# Nanobody recognition of ribosomal silencing factor RsfS

The target is ribosomal silencing factor RsfS from Cyanobacteriota.

Target sequence: MRDRDQLNQSSTIATNPEAQGESQRLAWTIAQAASELQAEDIVLLQVTEVSYLADYFILATGNSKTQVRAISDAIQAKVASQTQQHPVRMEGQAERNWILQDYGDAIAHILLPEEREFYNIEAFWGHAERIDFQST

Starting nanobody, numbered sequentially along the chain: EVQLVESGGGLVQPGRSLTLSCAASGFTVSNYGMGWYRQAPGKQRELVAAINDGGTNYADSVKGRFTISRDNAKNSIYLQMNSLRPEDTALYYCARIDPRVGPSDTVWGQGTQVTVSS

The predicted pose of the binder on its target:
């Protein structure tokens, strides 16, 4: 995270600019939208220190292709309304086994349970800070 | 053009060791998450070990016995399998997983068979 963004911990390096707060807000907005659609096992992985691709990966499980699509649509709508951002790229919309939404600093993954277990993306980033999202 | 080729499988007795190799072409392994998966007969494919720049991770069933490693000069990853058990019998696949690009950029090898039997 440092050099670039060792969060909150007494850093004299001024590395917590608005951009860091923006990616955190974006990741939180994604997780909240998924939670509102009753996605299961919502996890945020803070990957800033271990990936040069993004700051956050957000994973969520939908229990049917219909719910996966609904979660994906809800994420896009909430992110657009709260941050005015849109995905720079999406994948998996037709098949809905695993939908990916790439916002640059945050990447959302919405998967069926079987696809999530099969790929086990979390294991590839098992040393990243893990936040289990528990919103009501 | 992107390929993963596994090798090193075979028939071994319980308690012995094997090293699996996965040679990559068409991309640089150090730029991606790489992993070993296995599929036992009649079961779903499962992740065994994963490696990226942040470190390594293992399934609970192989922790302490298997070690994943990477040799950037040979553009290859390896799986050192020690203290093999009959339950480790499976077809072992090398994979490139890129969570930024999702399922369309996942690359699989054809697999190498490991059989652990008396």
């Amino acid at each position: 995270m440092r050099d670039r963004d060792q969060l909150n911990q007494s850093s004299t390096i001024a590395t917590n600019p608005e951009a860091q707060g923006e990616s955190q807000r974006l990741a939180w907005t994604i997780a909240q939208a998924a939670s509102e659609l009753q996605a299961e096992d919502i996890v945020l992985l803070q990957v800033t220190e271990v990936s040069y691709l993004a700051d956050y990966f957000i994973l969520a499980t939908g229990n049917s292709k219909t719910q996966v699509r609904a979660i994906s649509d809800a994420i896009q709508a909430k992110v657009a309304s709260q941050t005015q951002q849109h995905p720079v790229r999406m994948e998996g919309q037709a098949e809905r086994n695993w939908i990916l939404q790439d916002y640059g600093d945050a990447i959302a993954h919405i998967l069926l349970p079987e696809e999530r277990e099969f790929y086990n993306i979390e294991a590839f980033w098992g040393h990243a800070e893990r936040i289990d999202f528990q919103s009501t | 053009e992107v390929q993963l080729v596994e090798s090193g499988g075979g028939l071994v007795q319980p308690g012995r060791s094997l090293t699996l190799s996965c040679a990559a072409s068409g991309f640089t392994v150090s730029n991606y998450g790489m992993g070993w998966y296995r599929q036992a007969p009649g079961k779903q494919r499962e992740l065994v070990a994963a490696i990226n720049d942040g470190g390594t991770n293992y399934a609970d069933s192989v922790k302490g016995r298997f070690t994943i490693s990477r040799d950037n000069a040979k553009n290859s990853i390896y799986l050192q399998m020690n203290s093999l058990r009959p339950e480790d019998t499976a077809l072992y696949y090398c994979a490139r997983i890129d969570p930024r690009v999702g399922p369309s950029d996942t690359v699989w090898g054809q697999g190498t068979q490991v059989t652990v039997s008396s």

All structures and binding outcomes here are computed predictions, not measurements.

## 1. I97R and G102N

With I97R and G102N in CDR3, the variant ranks lower than the starting design, and neither substitution is kept. The binder's Ile97 originally rests against target Tyr119 and Phe124, while Gly102 only grazes target Glu91, Trp98 and Leu100. The variant cannot be placed reliably on the target. Burying a charge at position 97 may be costly, but Asn102 could also be responsible.

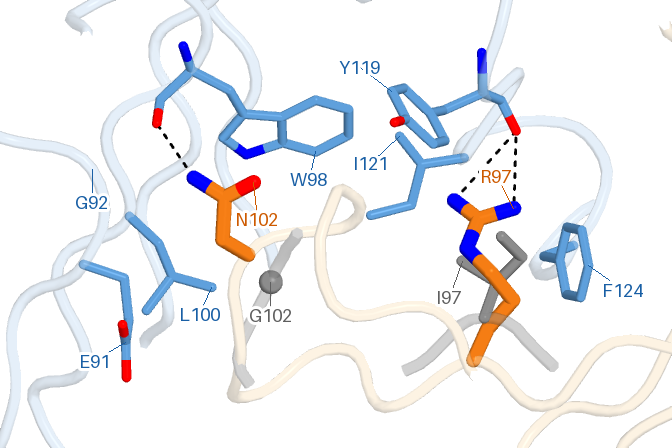
I97R and G102N near target Trp98, Tyr119 and Phe124, with old side chains gray, new ones orange and target residues blue. Each close-up shows one of several predicted models, with close polar atoms joined by dashes; the text follows the consensus of the predictions, so the two can differ.

## 2. P103Y and S104D

The CDR3 pair P103Y and S104D is expected to give a much weaker binder and is discarded. Beforehand, Pro103 lies against target Trp98, and Ser104 hydrogen-bonds to target Glu91 through both backbone and side chain. Aspartate might repel that glutamate, and tyrosine might crowd the tryptophan, but the new geometry is too uncertain to tell.

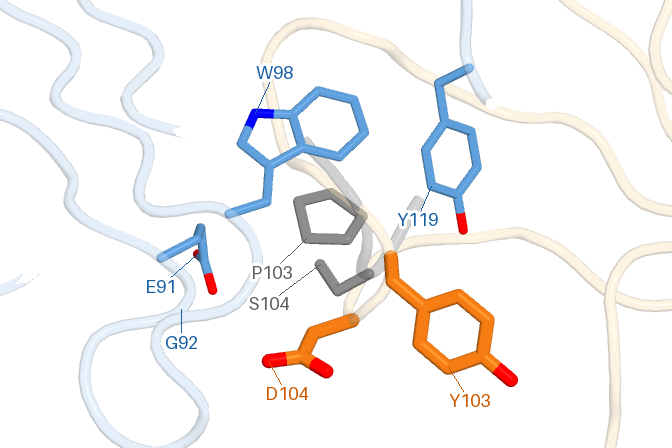
P103Y and S104D with target Glu91, Trp98 and Tyr119.

## 3. D53A

D53A, in CDR2, leaves the ranking essentially unchanged and is not adopted. The aspartate brushes target Tyr52, and the alanine makes similarly faint contact with target Val50. The negative charge seems to contribute little at this edge of the interface.

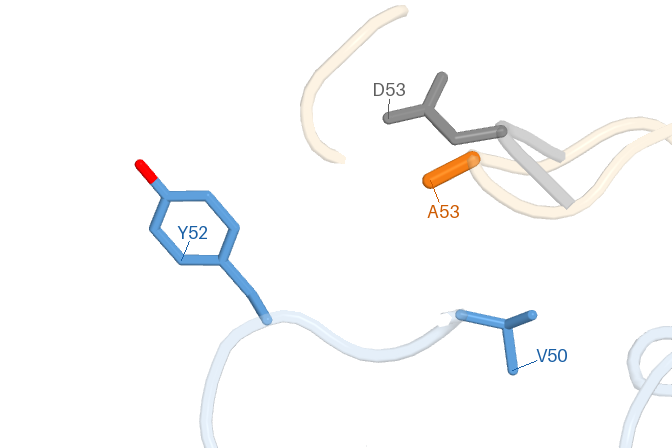
D53A beside target Val50 and Tyr52.

## 4. A50W

The CDR2 variant A50W ranks about level with the starting design, so alanine stays. Ala50 touches target Phe124, and the larger tryptophan also reaches target Ala123. Other contacts shift: the binder's Tyr37 gains target Phe118 but loses its hydrogen bond to the backbone of target Tyr119, and the binder's Leu47 leaves Phe124. The gains and losses plausibly cancel.

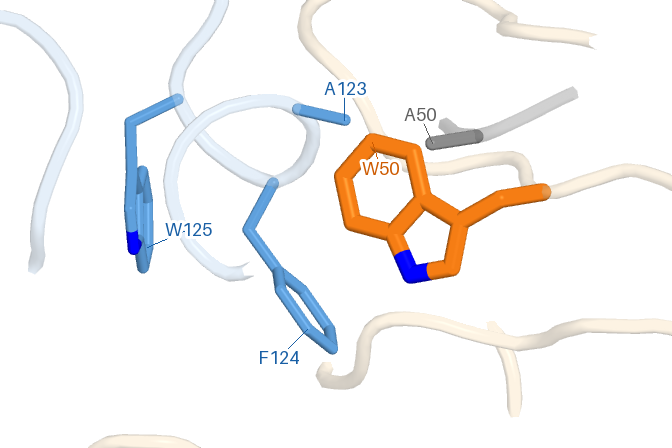
A50W with target Ala123, Phe124 and Trp125.

## 5. S104K

S104K, in CDR3, is expected to bind about as well as the starting design and is not retained. Serine's hydrogen bonds to target Glu91 give way to a salt bridge, while the binder's Thr106 loses contact with target Tyr119. Lysine complements the glutamate, but apparently just exchanges one useful polar interaction for another.

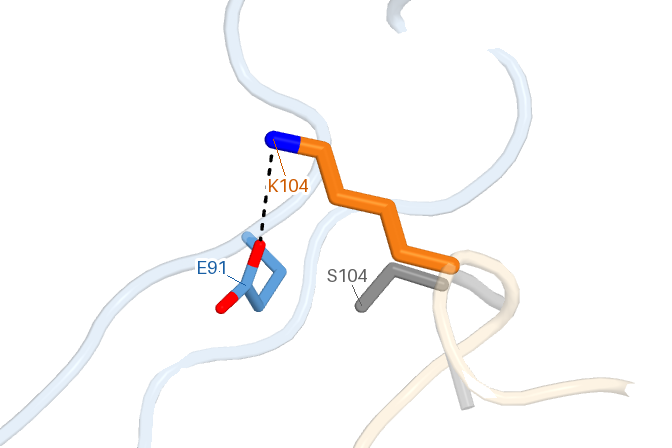
S104K beside target Glu91.

## 6. P99N and G102W

Combining P99N and G102W in CDR3 lowers the ranking, and the starting design stands. Pro99 normally nestles among target Phe57, Ile121 and Trp125, with a backbone hydrogen bond to target His109. A polar asparagine may suit this hydrophobic patch poorly, and tryptophan may be too bulky at position 102. Without a dependable model of the new complex, both explanations remain tentative.

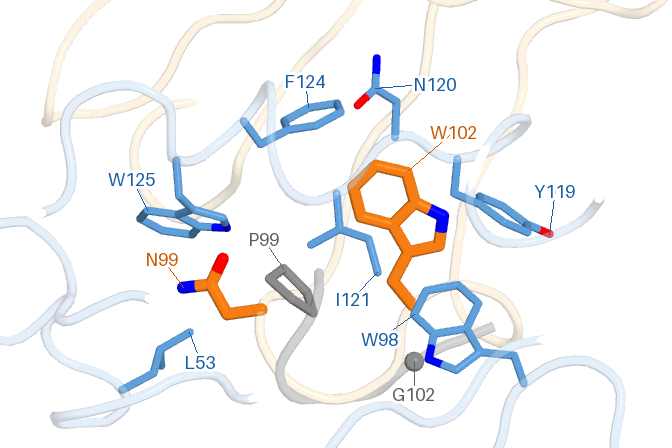
P99N and G102W, laid onto the earlier design's pose, with target Trp98, Ile121 and Trp125.

## 7. G33P

G33P, in CDR1, is expected to give a stronger binder, and this variant becomes the best design so far. Glycine scarcely reaches target Phe124, whereas proline sits against both Phe124 and its neighbor Trp125. Because the substitution stands alone, the gain belongs to it. Proline's ring probably supplies compact nonpolar surface for the aromatic side chains, and it may also steady the loop.

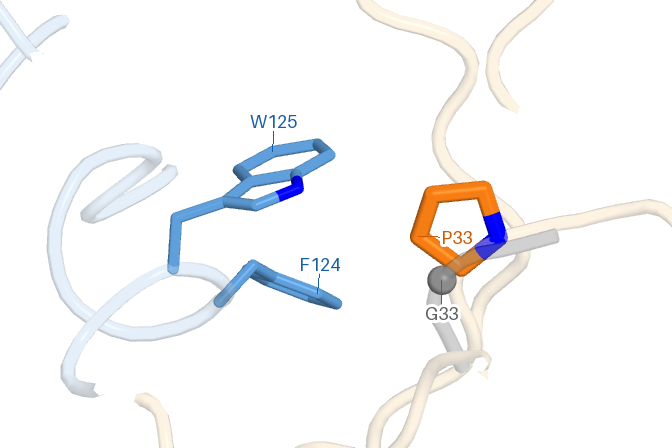
G33P with target Phe124 and Trp125.

## 8. I97E and G102Q

Adding I97E and G102Q to CDR3 ranks the variant far lower, so only G33P is carried forward. Ile97 had contacted target Phe124, and Gly102 had skimmed the target strands around Trp98 and Leu100. No trustworthy arrangement emerges for the variant. Both positive and negative charge at position 97 have now accompanied a decline, suggesting a nonpolar preference, although position 102 changes in both cases.

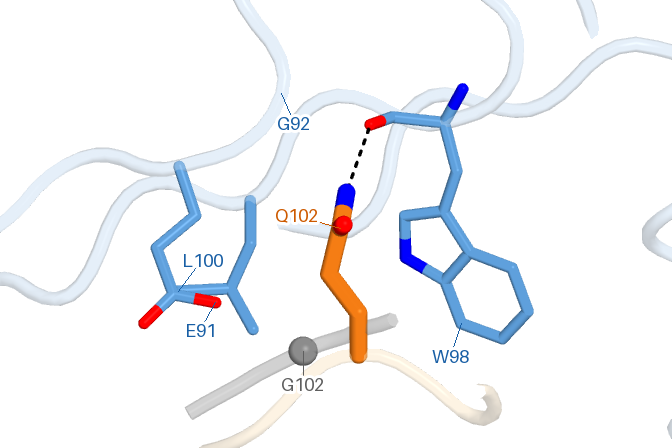
G102Q near target Glu91, Trp98 and Leu100.

## 9. G55N and V101S

The variant with G55N in CDR2 and V101S in CDR3 ranks higher, and both substitutions join G33P. Asn55 leans against target His127, which glycine hardly reached. Ser101 gives up valine's packing and backbone hydrogen bond with target Arg89, keeping only glancing contacts, while framework Gln44 gains target Phe118. The added surface at His127 is a plausible source of the gain, but neither substitution is tested alone.

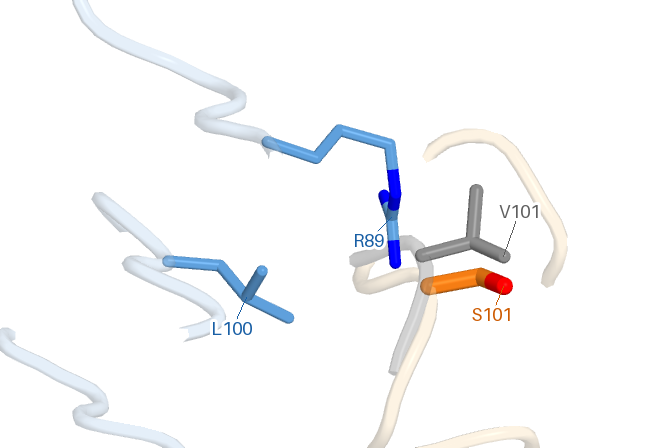
V101S beside target Arg89 and Leu100.

## 10. A50V and R100L

A50V in CDR2 with R100L in CDR3 is expected to make a much weaker binder, and both are dropped. Val50 keeps target Phe124 and adds Ala123. Leu100 preserves arginine's contact with target Ile107 and backbone hydrogen bond to target Arg89, and adds target Phe57.

Elsewhere, however, the binder's Pro33, Tyr37 and Gln44 lose target Trp125, Phe124 and Phe118, respectively. The new packing may therefore unsettle the wider fit. Losing the positive charge, which paired with target Asp102 in the starting design, could also matter.

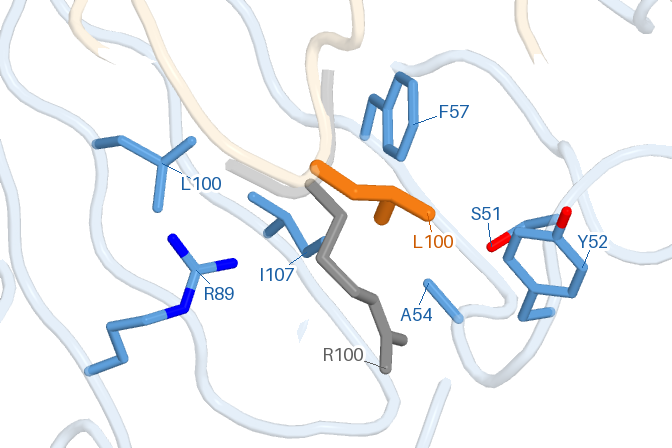
R100L among target Phe57, Arg89 and Ile107.

## 11. N31Q and N52S

N31Q in CDR1 and N52S in CDR2 make little difference to the ranking, and neither is kept. Position 31 loses a marginal contact with target Tyr52. Asn52 hydrogen-bonds to the backbone of target Phe124, whereas serine touches that residue and bonds to target Trp125 instead. Either small polar side chain seems able to serve here.

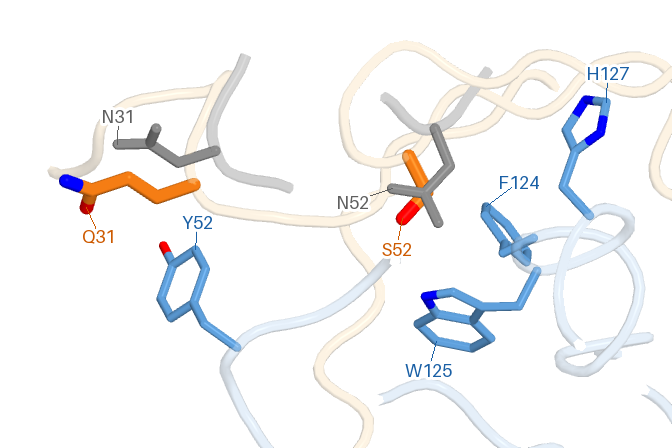
N52S and N31Q with target Tyr52, Phe124 and Trp125.

## 12. G102P and P103I

G102P and P103I, which move a CDR3 proline one place earlier, rank higher and are both carried into the best design so far. Where glycine made only light contact, Pro102 settles against target Trp98, Leu100 and His109. Ile103 retains the old proline's contact with Trp98 and trades target Tyr119 for Glu91.

Nearby, the binder's Arg100 gains a hydrogen bond to the backbone of target Leu53, and Ser101 gains one to target Arg89. Together, the substitutions appear to fit the loop more closely to the target's strands.

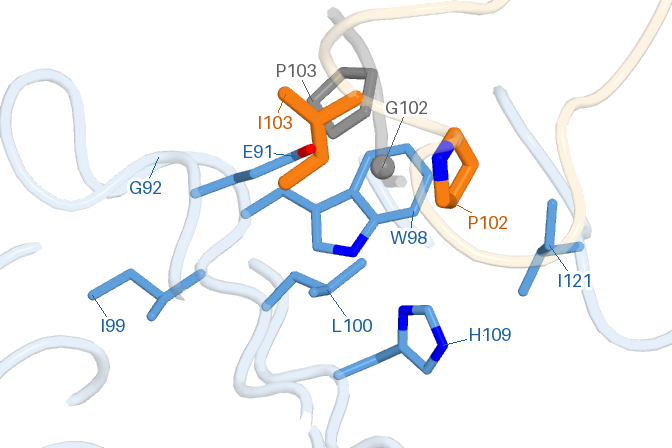
G102P and P103I with target Glu91, Trp98, Leu100 and His109.

## 13. P33A and I103P

With P33A in CDR1 and I103P in CDR3, the variant ranks far lower and is set aside. Ala33 still meets target Phe124 but no longer reaches Trp125. Pro103 keeps target Trp98 and exchanges Glu91 for Tyr119. Meanwhile, the binder's Pro102 loses Trp98, and its Ser101 loses hydrogen bonds to target Arg89 and Glu91. Disturbing both loops may explain the size of the fall.

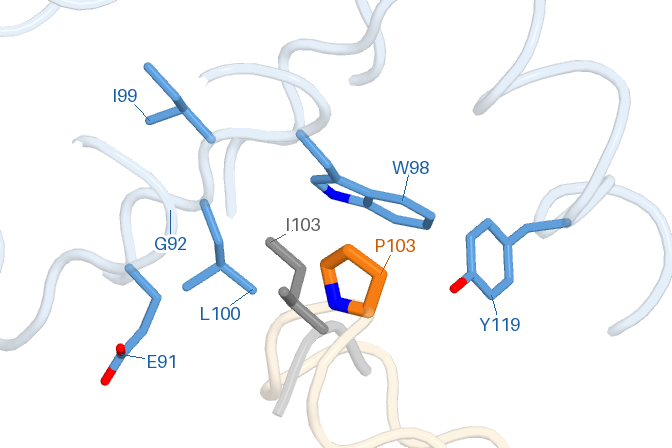
I103P with target Glu91, Trp98 and Tyr119.

## 14. P33I and G35V

A much weaker binder is expected from the CDR1 pair P33I and G35V, so neither is adopted. Like alanine, Ile33 touches target Phe124 but misses Trp125, suggesting that proline's shape matters more than hydrophobic bulk. Val35 finds no lasting partner where glycine lay just within reach of Phe124. Framework Tyr37 and Gln44 also lose target Phe124 and Phe118, respectively, perhaps because the branched side chains shift the binder.

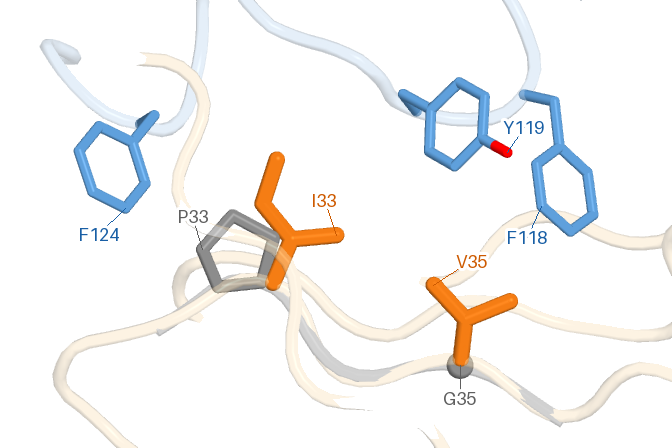
P33I and G35V near target Phe118, Tyr119 and Phe124, with the old binder laid onto the new pose.

## 15. N55G and I103P

The reversions N55G in CDR2 and I103P in CDR3 rank lower, leaving the best design so far unchanged. Gly55 largely gives up target His127, and the binder's Asn57 stops packing against target Ala123. Pro103 again contacts target Tyr119 in place of Glu91, and the binder's Ser101 again loses its hydrogen bonds. Either set of losses could contribute.

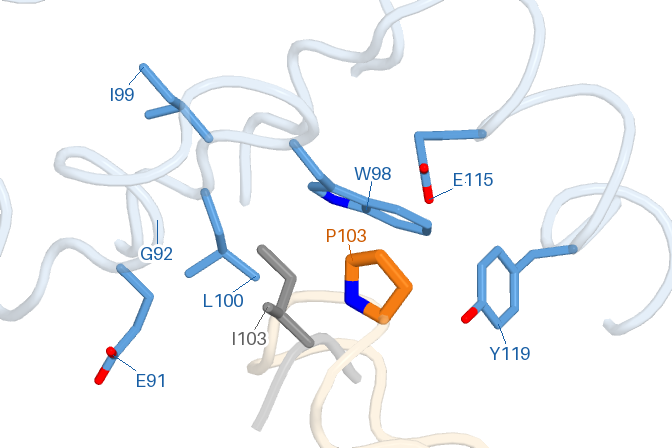
I103P among target Glu91, Trp98, Glu115 and Tyr119.

## 16. D53G and I103P

D53G in CDR2 together with I103P in CDR3 is expected to weaken binding, and the pair is rejected. Gly53 loses only a faint contact with target Val50. Pro103 exchanges target Glu91 for Tyr119, and the binder's Ser104 loses its backbone hydrogen bond to Glu91. Since D53A was neutral, I103P is the likelier cause, although glycine could also loosen CDR2.

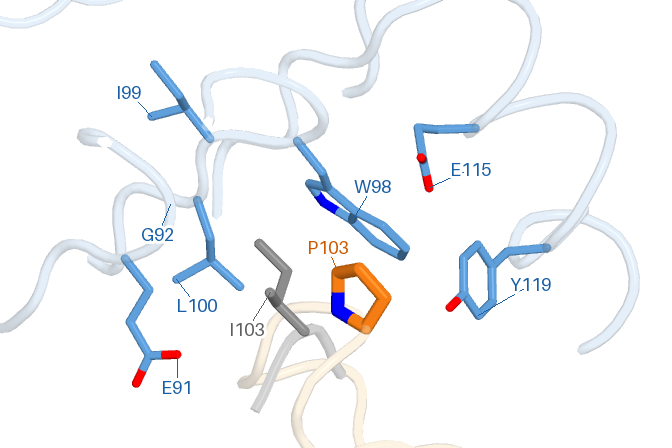
I103P near target Glu91, Trp98, Leu100 and Tyr119.

## 17. S101V and I103P

The CDR3 variant carrying S101V and I103P ranks lower and is not kept. Valine lacks the hydroxyl of Ser101, and the hydrogen bonds to target Arg89 and Glu91 disappear. Pro103 gains a backbone hydrogen bond to target Tyr119, but the binder's Pro102 loses target Trp98 and Leu100. Every variant restoring Pro103 beside Pro102 ranks lower, which argues for isoleucine, although each carries a second substitution.

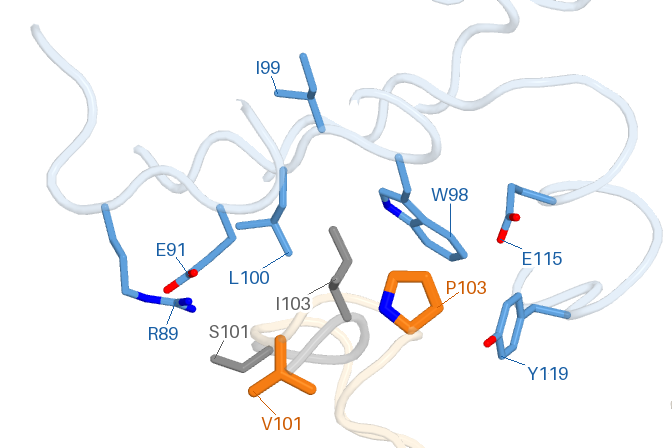
S101V and I103P with target Arg89, Glu91, Trp98 and Tyr119.

## The best design and what RsfS favors

Variant 12 is the best overall. It carries G33P, G55N, V101S, G102P and P103I, ranks far higher than the starting design and has a confidently predicted interface.

Final sequence: EVQLVESGGGLVQPGRSLTLSCAASGFTVSNYPMGWYRQAPGKQRELVAAINDGNTNYADSVKGRFTISRDNAKNSIYLQMNSLRPEDTALYYCARIDPRSPISDTVWGQGTQVTVSS

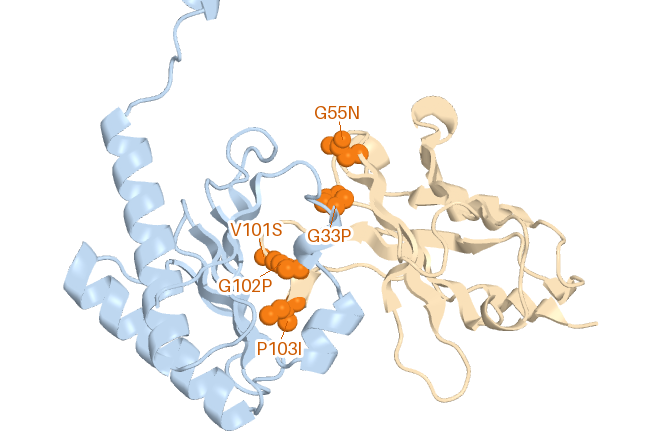
The final complex, with the target pale blue, the binder pale orange and side chains that differ from the start as orange spheres.

The predictions favor close nonpolar cover for target Phe124 and Trp125. Proline at binder position 33 is the best-supported choice, with Tyr37, Leu47, Ala50, Ile97 and Pro99 completing the patch. Framework Tyr37, Gln44, Arg45 and Trp108 surround target Phe118. In CDR2, small polar side chains suit the rim: Asn52 and Asn57 hydrogen-bond to the target backbone, and Asn55 meets target His127.

Along the target's strands, the favored CDR3 combines packing with polar pairing. Pro102 and Ile103 cover target Trp98, Arg100 forms a salt bridge with target Asp102, and Ser101 and Ser104 hydrogen-bond to target Glu91, with Ser101 also reaching target Arg89.

With the caution that the evidence comes from paired substitutions, the predictions discourage replacing the binder's Pro33, Pro99 or Arg100, adding bulk at 35, placing a charge at 97, putting consecutive prolines at 102 and 103, or facing target Glu91 with an acidic residue at 104.